# Design review: an antibody Fv against a Sclerotiniaceae acylphosphatase

The site on this acylphosphatase from Sclerotiniaceae posed a mixed chemical problem. Much of it was loop, with backbone groups available for hydrogen bonding, and its charged side chains lay among tryptophan, proline and histidine rings. A binder had to cover that surface while compensating polar groups for the water they lost.

Target sequence: MQTSDRYQLHSSAELSLKMDHEEKPDKRIAFTVSGKVQGVNFRWFTQKKARALGVVGWVRNTDDGKVNGEAQGSASQIKSLRADLKEGPPHANVTGYEDKELDLKGKEVAEERFEVLR

Starting Fv: VH: QVQLQQSGPRLVRPSQTLSLTCAISGDTISSKGTAWSWIRQSPSRGLEWLGRTFYVGKWINDYAVSVKSRITVNPDTSRNQFTLQLNSVTPEDTALYYCARSYDDDDSDDDSVFGYWGQGTLVTVSS VL: QSALTQPASVSGSPGQSITISCTGTSSDIGGGSDYNWYQQHPDKAPKVLLYEYDFWKSGVSSRFSGSKSGNTASLTISGLQAEDQADYHCSSHDDDEWVVFGGGTKLTVL

Here is the predicted structure of the unmutated complex.
């Protein structure tokens, strides 16, 4: 999951997927994931899943032990990401999930890809 | 700068509890992004990760499947240390025990990398 | 517990290059999981050499490099020196265990 393998995939395959399969965004959400979700590679898992789907946004750890973020993409892309977030990576234990819909961000303002925030 | 100093008995009788302590200096046990592990080493099994504890608003423990029925890793924030307790030991638990820190920093983003290790404690389990 | 497979020993002469392999499964090395290498001299704790991508972040000599293909990670040491004689351990994050280690490889410098 470290940067060398991800960098190679991000530079070449990510651009191809974005150009070939990009759907128009029609949904943006703010999400929060609760449970055993920090210290289990959740943020990297989220970034990997979101980038493979073509979803843009961000994810971070919260001070109270949760993971939150925002994601923008097509309804089908967001549905897939939501399922991934509810499952989590193998060492996680998701005990709660919530999100809410946000207004879409335009292309000039929206994130160009999905990032981990510190 | 970060240093891990181990202490505890080197001889333990079969069926008893193995207890070791790892004192931390140069860092705080509840530091964001850190996890504190016990790892052991024997000629027959090599290096084995046993378990960890870490703080994310509450203390979380993870234990290796092979020992999870017998192991406890306890943080002690007031003494800035953490302990290993391994119950019902047998001679197969004879090993060199290490404590170690892993850290999710900006450069690595990898909690499974052990950059700091204690000095090691050889524990013999025998009659 | 899941173990990564390493050769028990490898040898080389000063100035040569050697490679140590570490083979796992799709649940660890092969699954895109984090993987690392440790060097351990006699009577010393292991010292991290690599974690998944680049040795320069660990402060390790440029003679050490890592690579991964499928289920196998490889550590290559070029320009072998006497001080490289040590045990080498690979590790990986794994779907079932937080961390698994290989059995270790004893490198002898002839």

All structures and outcomes here were computed, and no affinity was measured. Numbering runs sequentially along each chain; binder residues are marked VH or VL.

In the starting model, VH Asp62 paired with target Lys36, and aspartates in CDR-H3 paired with target Arg43 and Arg118. CDR-H2 lay along target Lys36, Gln38 and Gly39, while CDR-L3 met target Val40, Pro90 and His91.

## 1. VH valine 56 to threonine and VL serine 33 to proline

VH Val56 in CDR-H2 rested against target Gln38, while VL Ser33 in CDR-L1 had no lasting contact. Following the changes to threonine and proline, the complex was predicted to be more stable, and this mutant became the running best.

The Fv shifted. VH Thr56 made a backbone-to-backbone hydrogen bond with target Gly65, VL Pro33 packed against target Asn41 and Trp44, and VH Asp111 reached target Gly39. Proline rings pack well on aromatic faces, but this comparison could not apportion the credit.

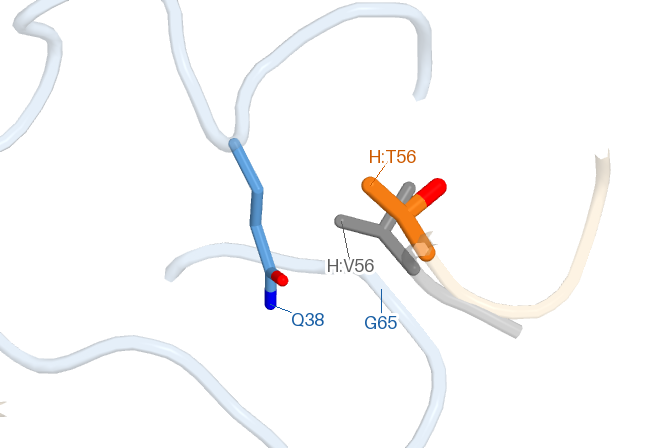
VH valine 56 to threonine, with the old side chain in gray, the new one in orange, and target Gln38 and Gly65 in blue. Throughout, dashed lines are the polar contacts of just the one model drawn; a bond that most other predictions lack is treated as absent in the text.

## 2. VH glycine 57 to asparagine

VH Gly57 in CDR-H2 made no consistent contact. Taken on its own, the change to asparagine appeared to favor binding in the model, and it was carried forward.

In an adjusted pose, the asparagine lay against target Asp64 and hydrogen-bonded to its backbone. A short amide probably supplied the reach and polar group that glycine lacked.

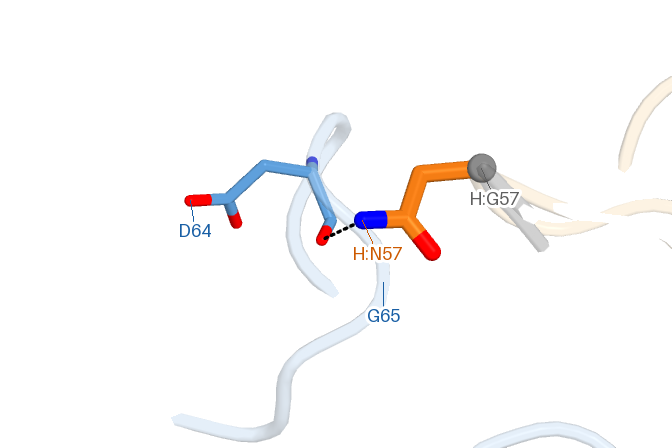
VH glycine 57 to asparagine beside target Asp64 and Gly65.

## 3. VH asparagine 57 to glycine and VL proline 33 to glycine

VH Asn57 held target Asp64, and VL Pro33 leaned on target Trp44. The predicted effect of glycine at both positions was strongly unfavorable, so the running best stood.

The pose moved, the Asp64 contacts vanished, and VL Gly33 only grazed Trp44. Contacts with target His91 were also rearranged. Removing both side chains probably cost packing and loosened the loops.

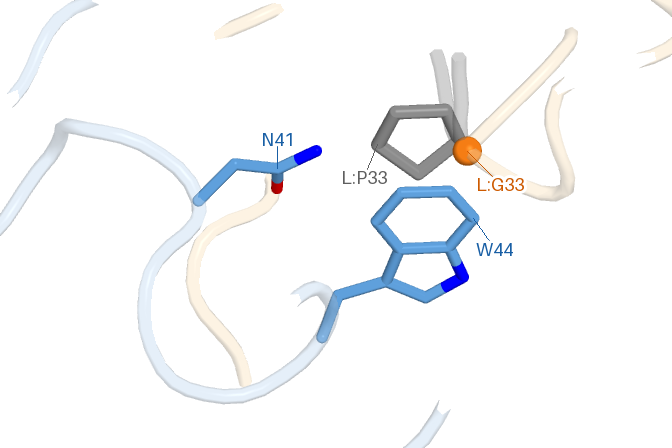
VL proline 33 to glycine beside target Asn41 and Trp44.

## 4. VL proline 33 to serine

This change replaced only the VL proline that rested on target Trp44. With serine there, engagement was expected to be impaired, and proline was kept.

Serine found no steady partner, and the shifted pose lost a backbone hydrogen bond between VL Glu97 and target His91. This isolated a contribution from proline, plausibly through its nonpolar ring, its restraint of the loop, or both.

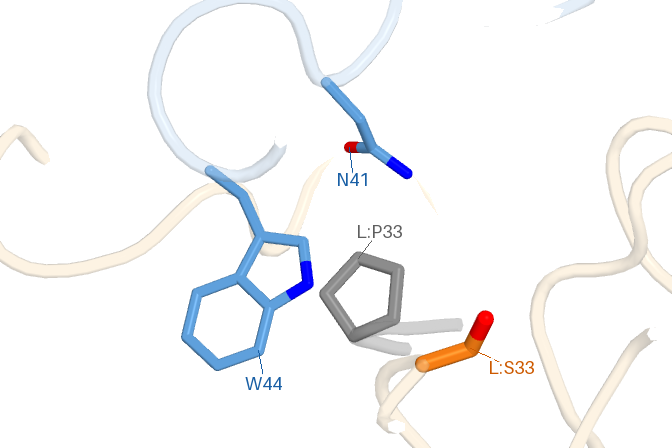
VL proline 33 to serine beside target Asn41 and Trp44.

## 5. VH asparagine 57 to glycine and VL proline 33 to serine

The residues touching target Asp64 and Trp44 both returned to their starting identities. The computed outcome for engagement was a large loss, and neither change was retained.

The Fv moved, and neither position kept a contact. The loss exceeded that from serine alone, supporting a separate contribution from VH Asn57.

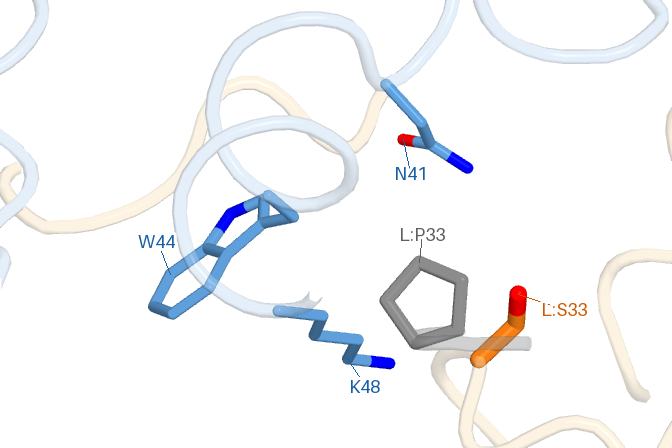
VL proline 33 to serine with target Asn41, Trp44 and Lys48.

## 6. VL aspartate 94 to tyrosine

VL Asp94 in CDR-L3 hydrogen-bonded through its backbone to target His91. Following the change to tyrosine, the modelled complex was far less stable than the running best.

Tyrosine packed against target Trp44 and Pro90 in an altered pose, and CDR-L1 reached target Arg6. However, VL Asp95 left target Pro90, and VL Trp98 left target Asn41. Accommodating the large ring may have pulled CDR-L3 out of a better arrangement.

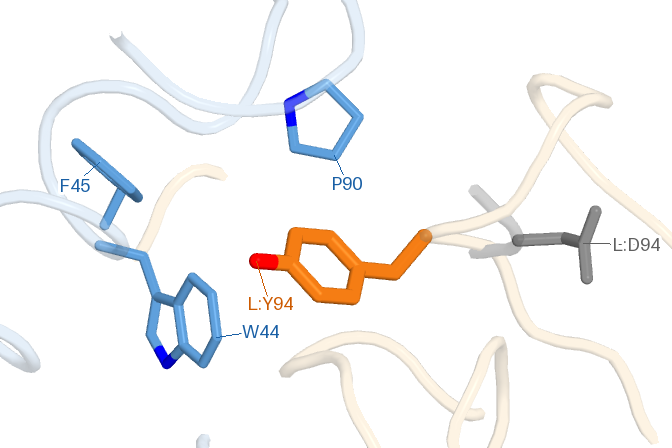
VL aspartate 94 to tyrosine near target Trp44, Phe45 and Pro90, with the old binder overlaid on the new pose.

## 7. VL tryptophan 98 to serine

VL Trp98 in CDR-L3 spanned target Gly39, Val40, Asn41 and His91. By itself, the change to serine appeared to disfavor predicted binding strongly, and it was dropped.

No reliable pose emerged, so new contacts could not be assigned. Serine was presumably too small to replace an indole bridging two target loops.

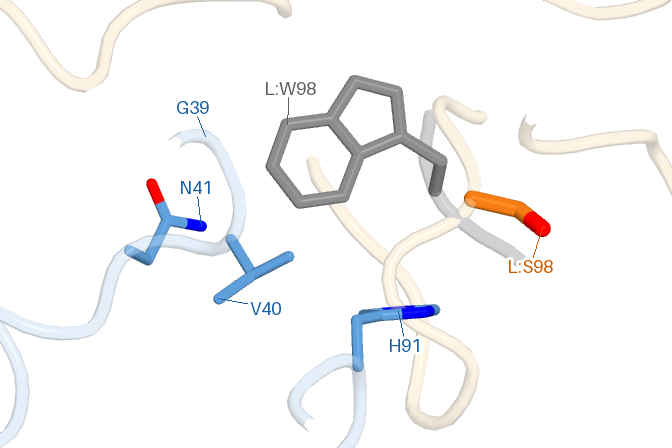
VL tryptophan 98 to serine, overlaid on the earlier pose, with target Gly39, Val40, Asn41 and His91.

## 8. VL glycine 32 to serine and VL tryptophan 98 to tyrosine

VL Gly32 in CDR-L1 brushed target Trp44, while VL Trp98 bridged the target's Gly39 and His91 loops. The prediction for serine and tyrosine together was strongly unfavorable, leaving the running best in place.

Again the Fv could not be placed with confidence. A smaller aromatic ring may have been insufficient, although the loss of glycine's flexibility could also have contributed.

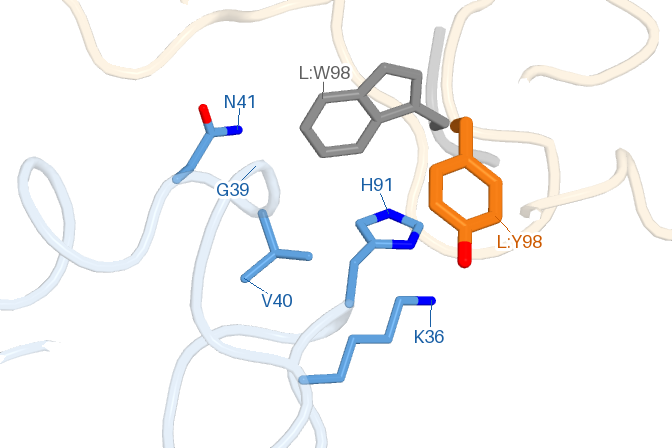
VL tryptophan 98 to tyrosine, overlaid on the earlier pose, with target Lys36, Gly39, Val40, Asn41 and His91.

## 9. VL aspartate 34 to leucine

VL Asp34 in CDR-L1 made only glancing contact with target Asn41. With leucine in its place, engagement was expected to be preserved, and the running best stayed as it was.

Leucine packed against target Asn41 and Trp44, and VH Asp111 gained hydrogen bonds to target Val40 and Asn41, while VL His93 lost its packing on target His91. The contacts did not explain why these gains brought no net benefit.

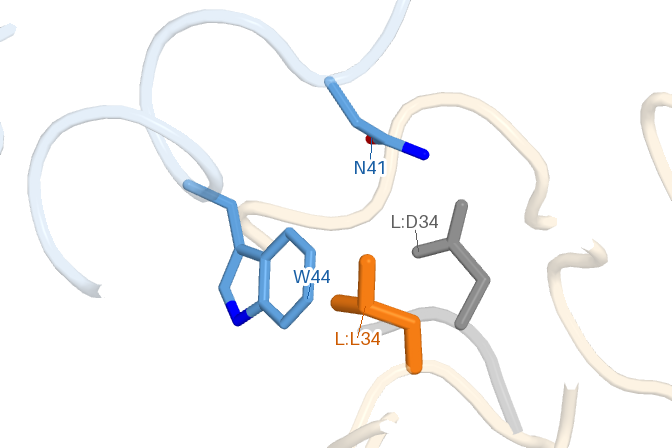
VL aspartate 34 to leucine beside target Asn41 and Trp44.

## 10. VH aspartate 106 to serine and VL proline 33 to asparagine

VH Asp106 in CDR-H3 formed a salt bridge with target Arg118, and VL Pro33 contacted target Trp44. The predicted outcome of introducing serine and asparagine was a loss, and the pair was set aside.

VH Ser106 only skimmed target Arg43, Trp44 and Val116, and VL Asn33 had no stable contact. The result resembled that of removing proline in mutant 4, but a cost from the missing salt bridge could not be excluded.

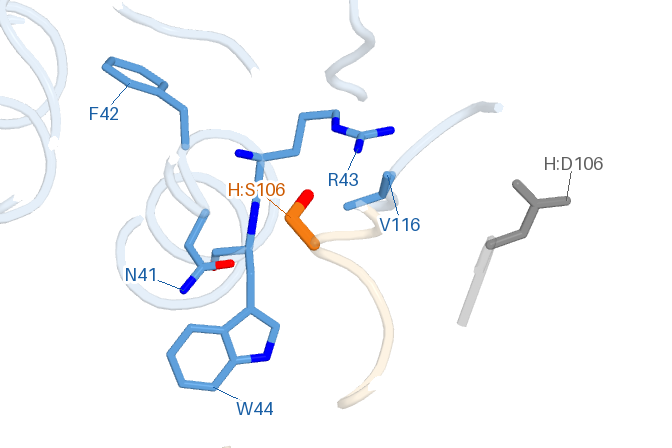
VH aspartate 106 to serine near target Arg43, Trp44 and Val116, with the old binder overlaid on the new pose.

## 11. VL aspartate 95 to tyrosine

VL Asp95 in CDR-L3 sat against target Pro90. After the change to tyrosine, the complex was predicted to be much less stable, so aspartate remained.

Tyrosine still touched Pro90 and added a backbone hydrogen bond to target His91. Meanwhile VL Glu97 lost its bond to that histidine, and VL Trp98 lost contact with target Asn41. Extra bulk may have distorted the loop, though these modest differences hardly explained so large a loss.

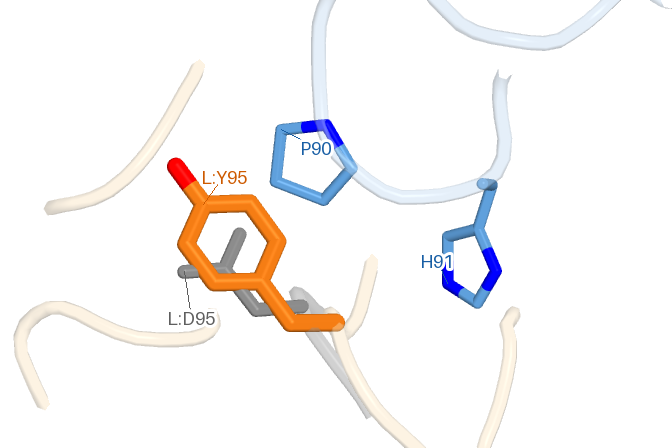
VL aspartate 95 to tyrosine near target Pro90 and His91, with the old binder overlaid on the new pose.

## 12. VL histidine 93 to leucine

VL His93 in CDR-L3 hydrogen-bonded to target Asn41 and packed against target His91. Taken alone, leucine appeared to disfavor modelled binding sharply, and it was not kept.

The pose shifted, and leucine touched Asn41 without bonding to its amide. Since mutant 9 had shed the His91 packing at no net cost, the hydrogen bond was the likelier loss to matter.

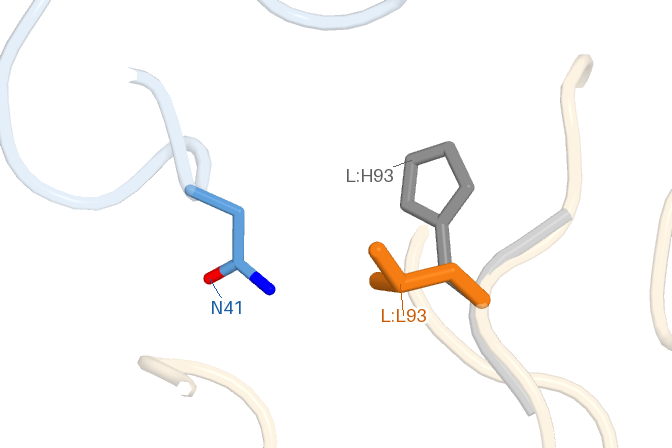
VL histidine 93 to leucine near target Asn41, with the old binder overlaid on the new pose.

## 13. VH asparagine 57 to arginine

VH Asn57 lay against target Asp64 and bonded to its backbone. The computed effect of arginine was strongly unfavorable, and the running best held.

Despite its complementary charge, arginine scarcely touched target Asp64 or Gly65. The displaced Fv gained CDR-H3 packing on target Arg43 and Arg118, but VL Trp98 lost target Asn41. With glycine also inferior, the position seemed to need a compact hydrogen-bonding group.

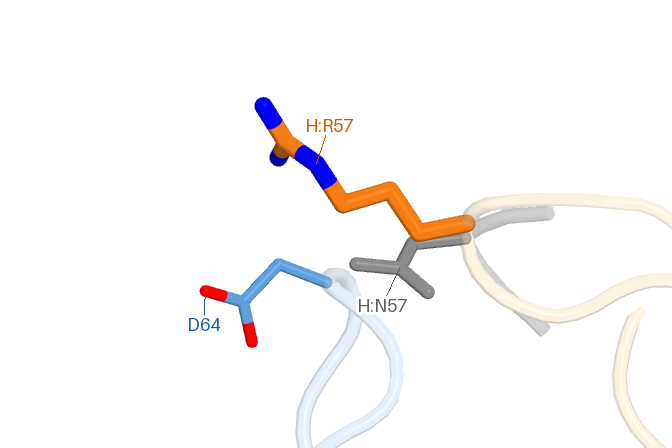
VH asparagine 57 to arginine near target Asp64, with the old binder overlaid on the new pose.

## 14. VH aspartate 106 to glycine

This change removed the VH side chain that packed against and paired with target Arg118. With glycine there, engagement was predicted to be preserved, and the running best kept its aspartate.

The glycine backbone bonded to target Arg43, and VH Asp109 gained contacts with the same residue, possibly compensating. This tolerance pointed toward VL Pro33 as the cost in mutant 10, although VH Ser106 was never tested alone.

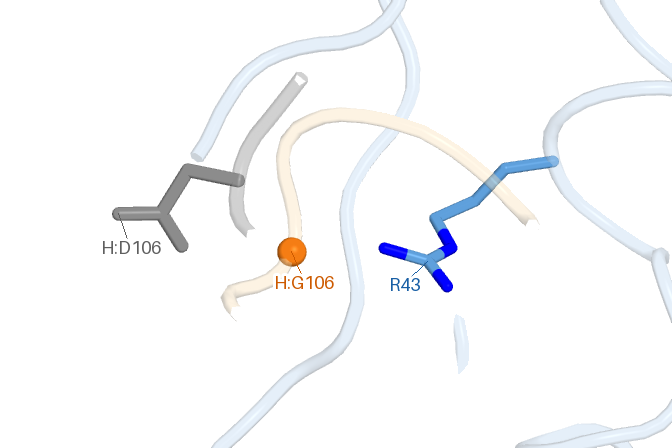
VH aspartate 106 to glycine near target Arg43, with the old binder overlaid on the new pose.

## 15. VH aspartate 104 to asparagine

VH Asp104 in CDR-H3 formed a salt bridge with target Arg43. The modelled outcome of the change to asparagine was a loss, and aspartate was retained.

Asparagine made only a faint contact with target Gly39. Because the two side chains are nearly the same size, the missing negative charge was the likely cause.

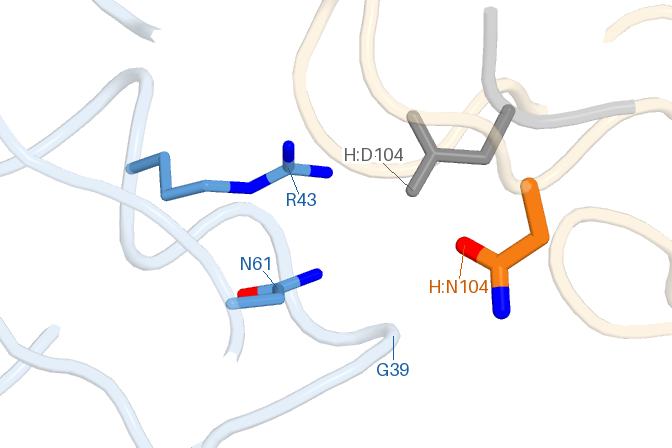
VH aspartate 104 to asparagine with target Gly39, Arg43 and Asn61.

## 16. VL glycine 31 to phenylalanine

VL Gly31 in CDR-L1 lay just within reach of target Trp44 and Lys48. Following the change to phenylalanine, the complex was predicted to be more stable, and this mutant became the running best.

The ring settled on target Pro90 as the pose shifted. VH Ser108 and Asp109 engaged target Arg118, and VH Asp111 bonded to the backbone of target Val40. VL Asp95 and His93 gave up their packing on target Pro90 and His91, respectively. The gain could have come from aromatic packing on proline, the reseated CDR-H3, or both.

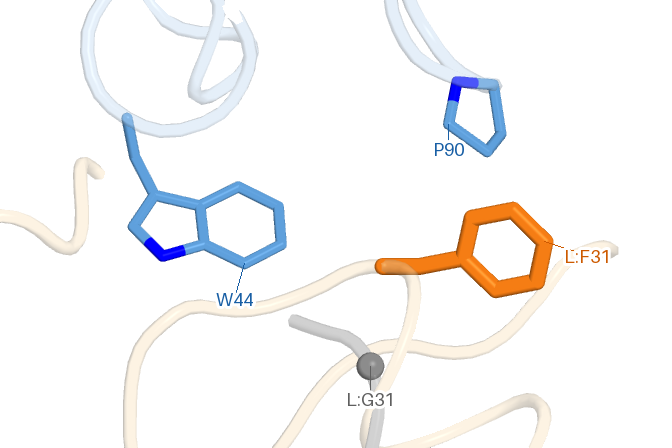
VL glycine 31 to phenylalanine near target Trp44 and Pro90, with the old binder overlaid on the new pose.

## What this target asked of a binder

Mutant 16 was the overall best, carrying VH Thr56 and Asn57 with VL Phe31 and Pro33. Its interface was modelled with confidence, and its predicted binding was far better than that of the starting Fv.

Final Fv: VH: QVQLQQSGPRLVRPSQTLSLTCAISGDTISSKGTAWSWIRQSPSRGLEWLGRTFYTNKWINDYAVSVKSRITVNPDTSRNQFTLQLNSVTPEDTALYYCARSYDDDDSDDDSVFGYWGQGTLVTVSS VL: QSALTQPASVSGSPGQSITISCTGTSSDIGFGPDYNWYQQHPDKAPKVLLYEYDFWKSGVSSRFSGSKSGNTASLTISGLQAEDQADYHCSSHDDDEWVVFGGGTKLTVL

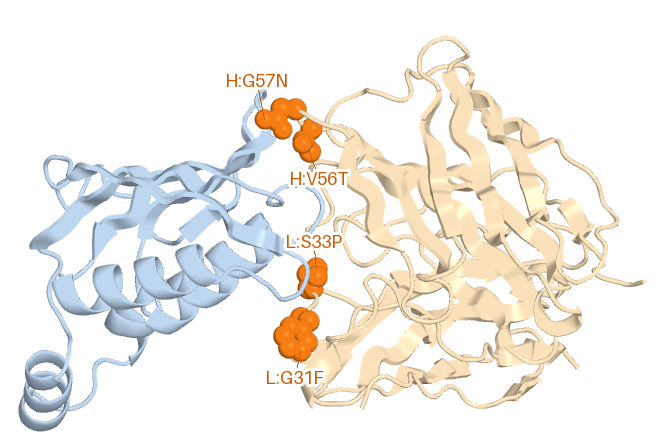
The whole final complex, with the target in pale blue, the binder in pale orange, and side chains that differ from the start as orange spheres.

On VL, the predictions favored well-placed rings: Trp98 across target Gly39 to Asn41 and His91, Pro33 against target Trp44, and Phe31 on target Pro90. They also favored polar partners of suitable reach, with VL His93 bonding to target Asn41 and VH Asn57 to the backbone of target Asp64. Negative charge was preferred at VH 104, opposite target Arg43, whereas VH 106 tolerated glycine and VL 34 tolerated leucine. VH Arg52, Asp62 and Asp111 made further polar contacts, but their importance went untested, and VH Thr56 was never assessed alone.

The predictions argued against shrinking VL Trp98, replacing VL Pro33 with a flexible or polar residue, putting leucine at VL 93, or using glycine or arginine at VH 57. Aromatic bulk near target Pro90 depended on where it was attached: phenylalanine was favored at VL 31 in CDR-L1, while tyrosine was strongly disfavored at VL 94 or 95 in CDR-L3.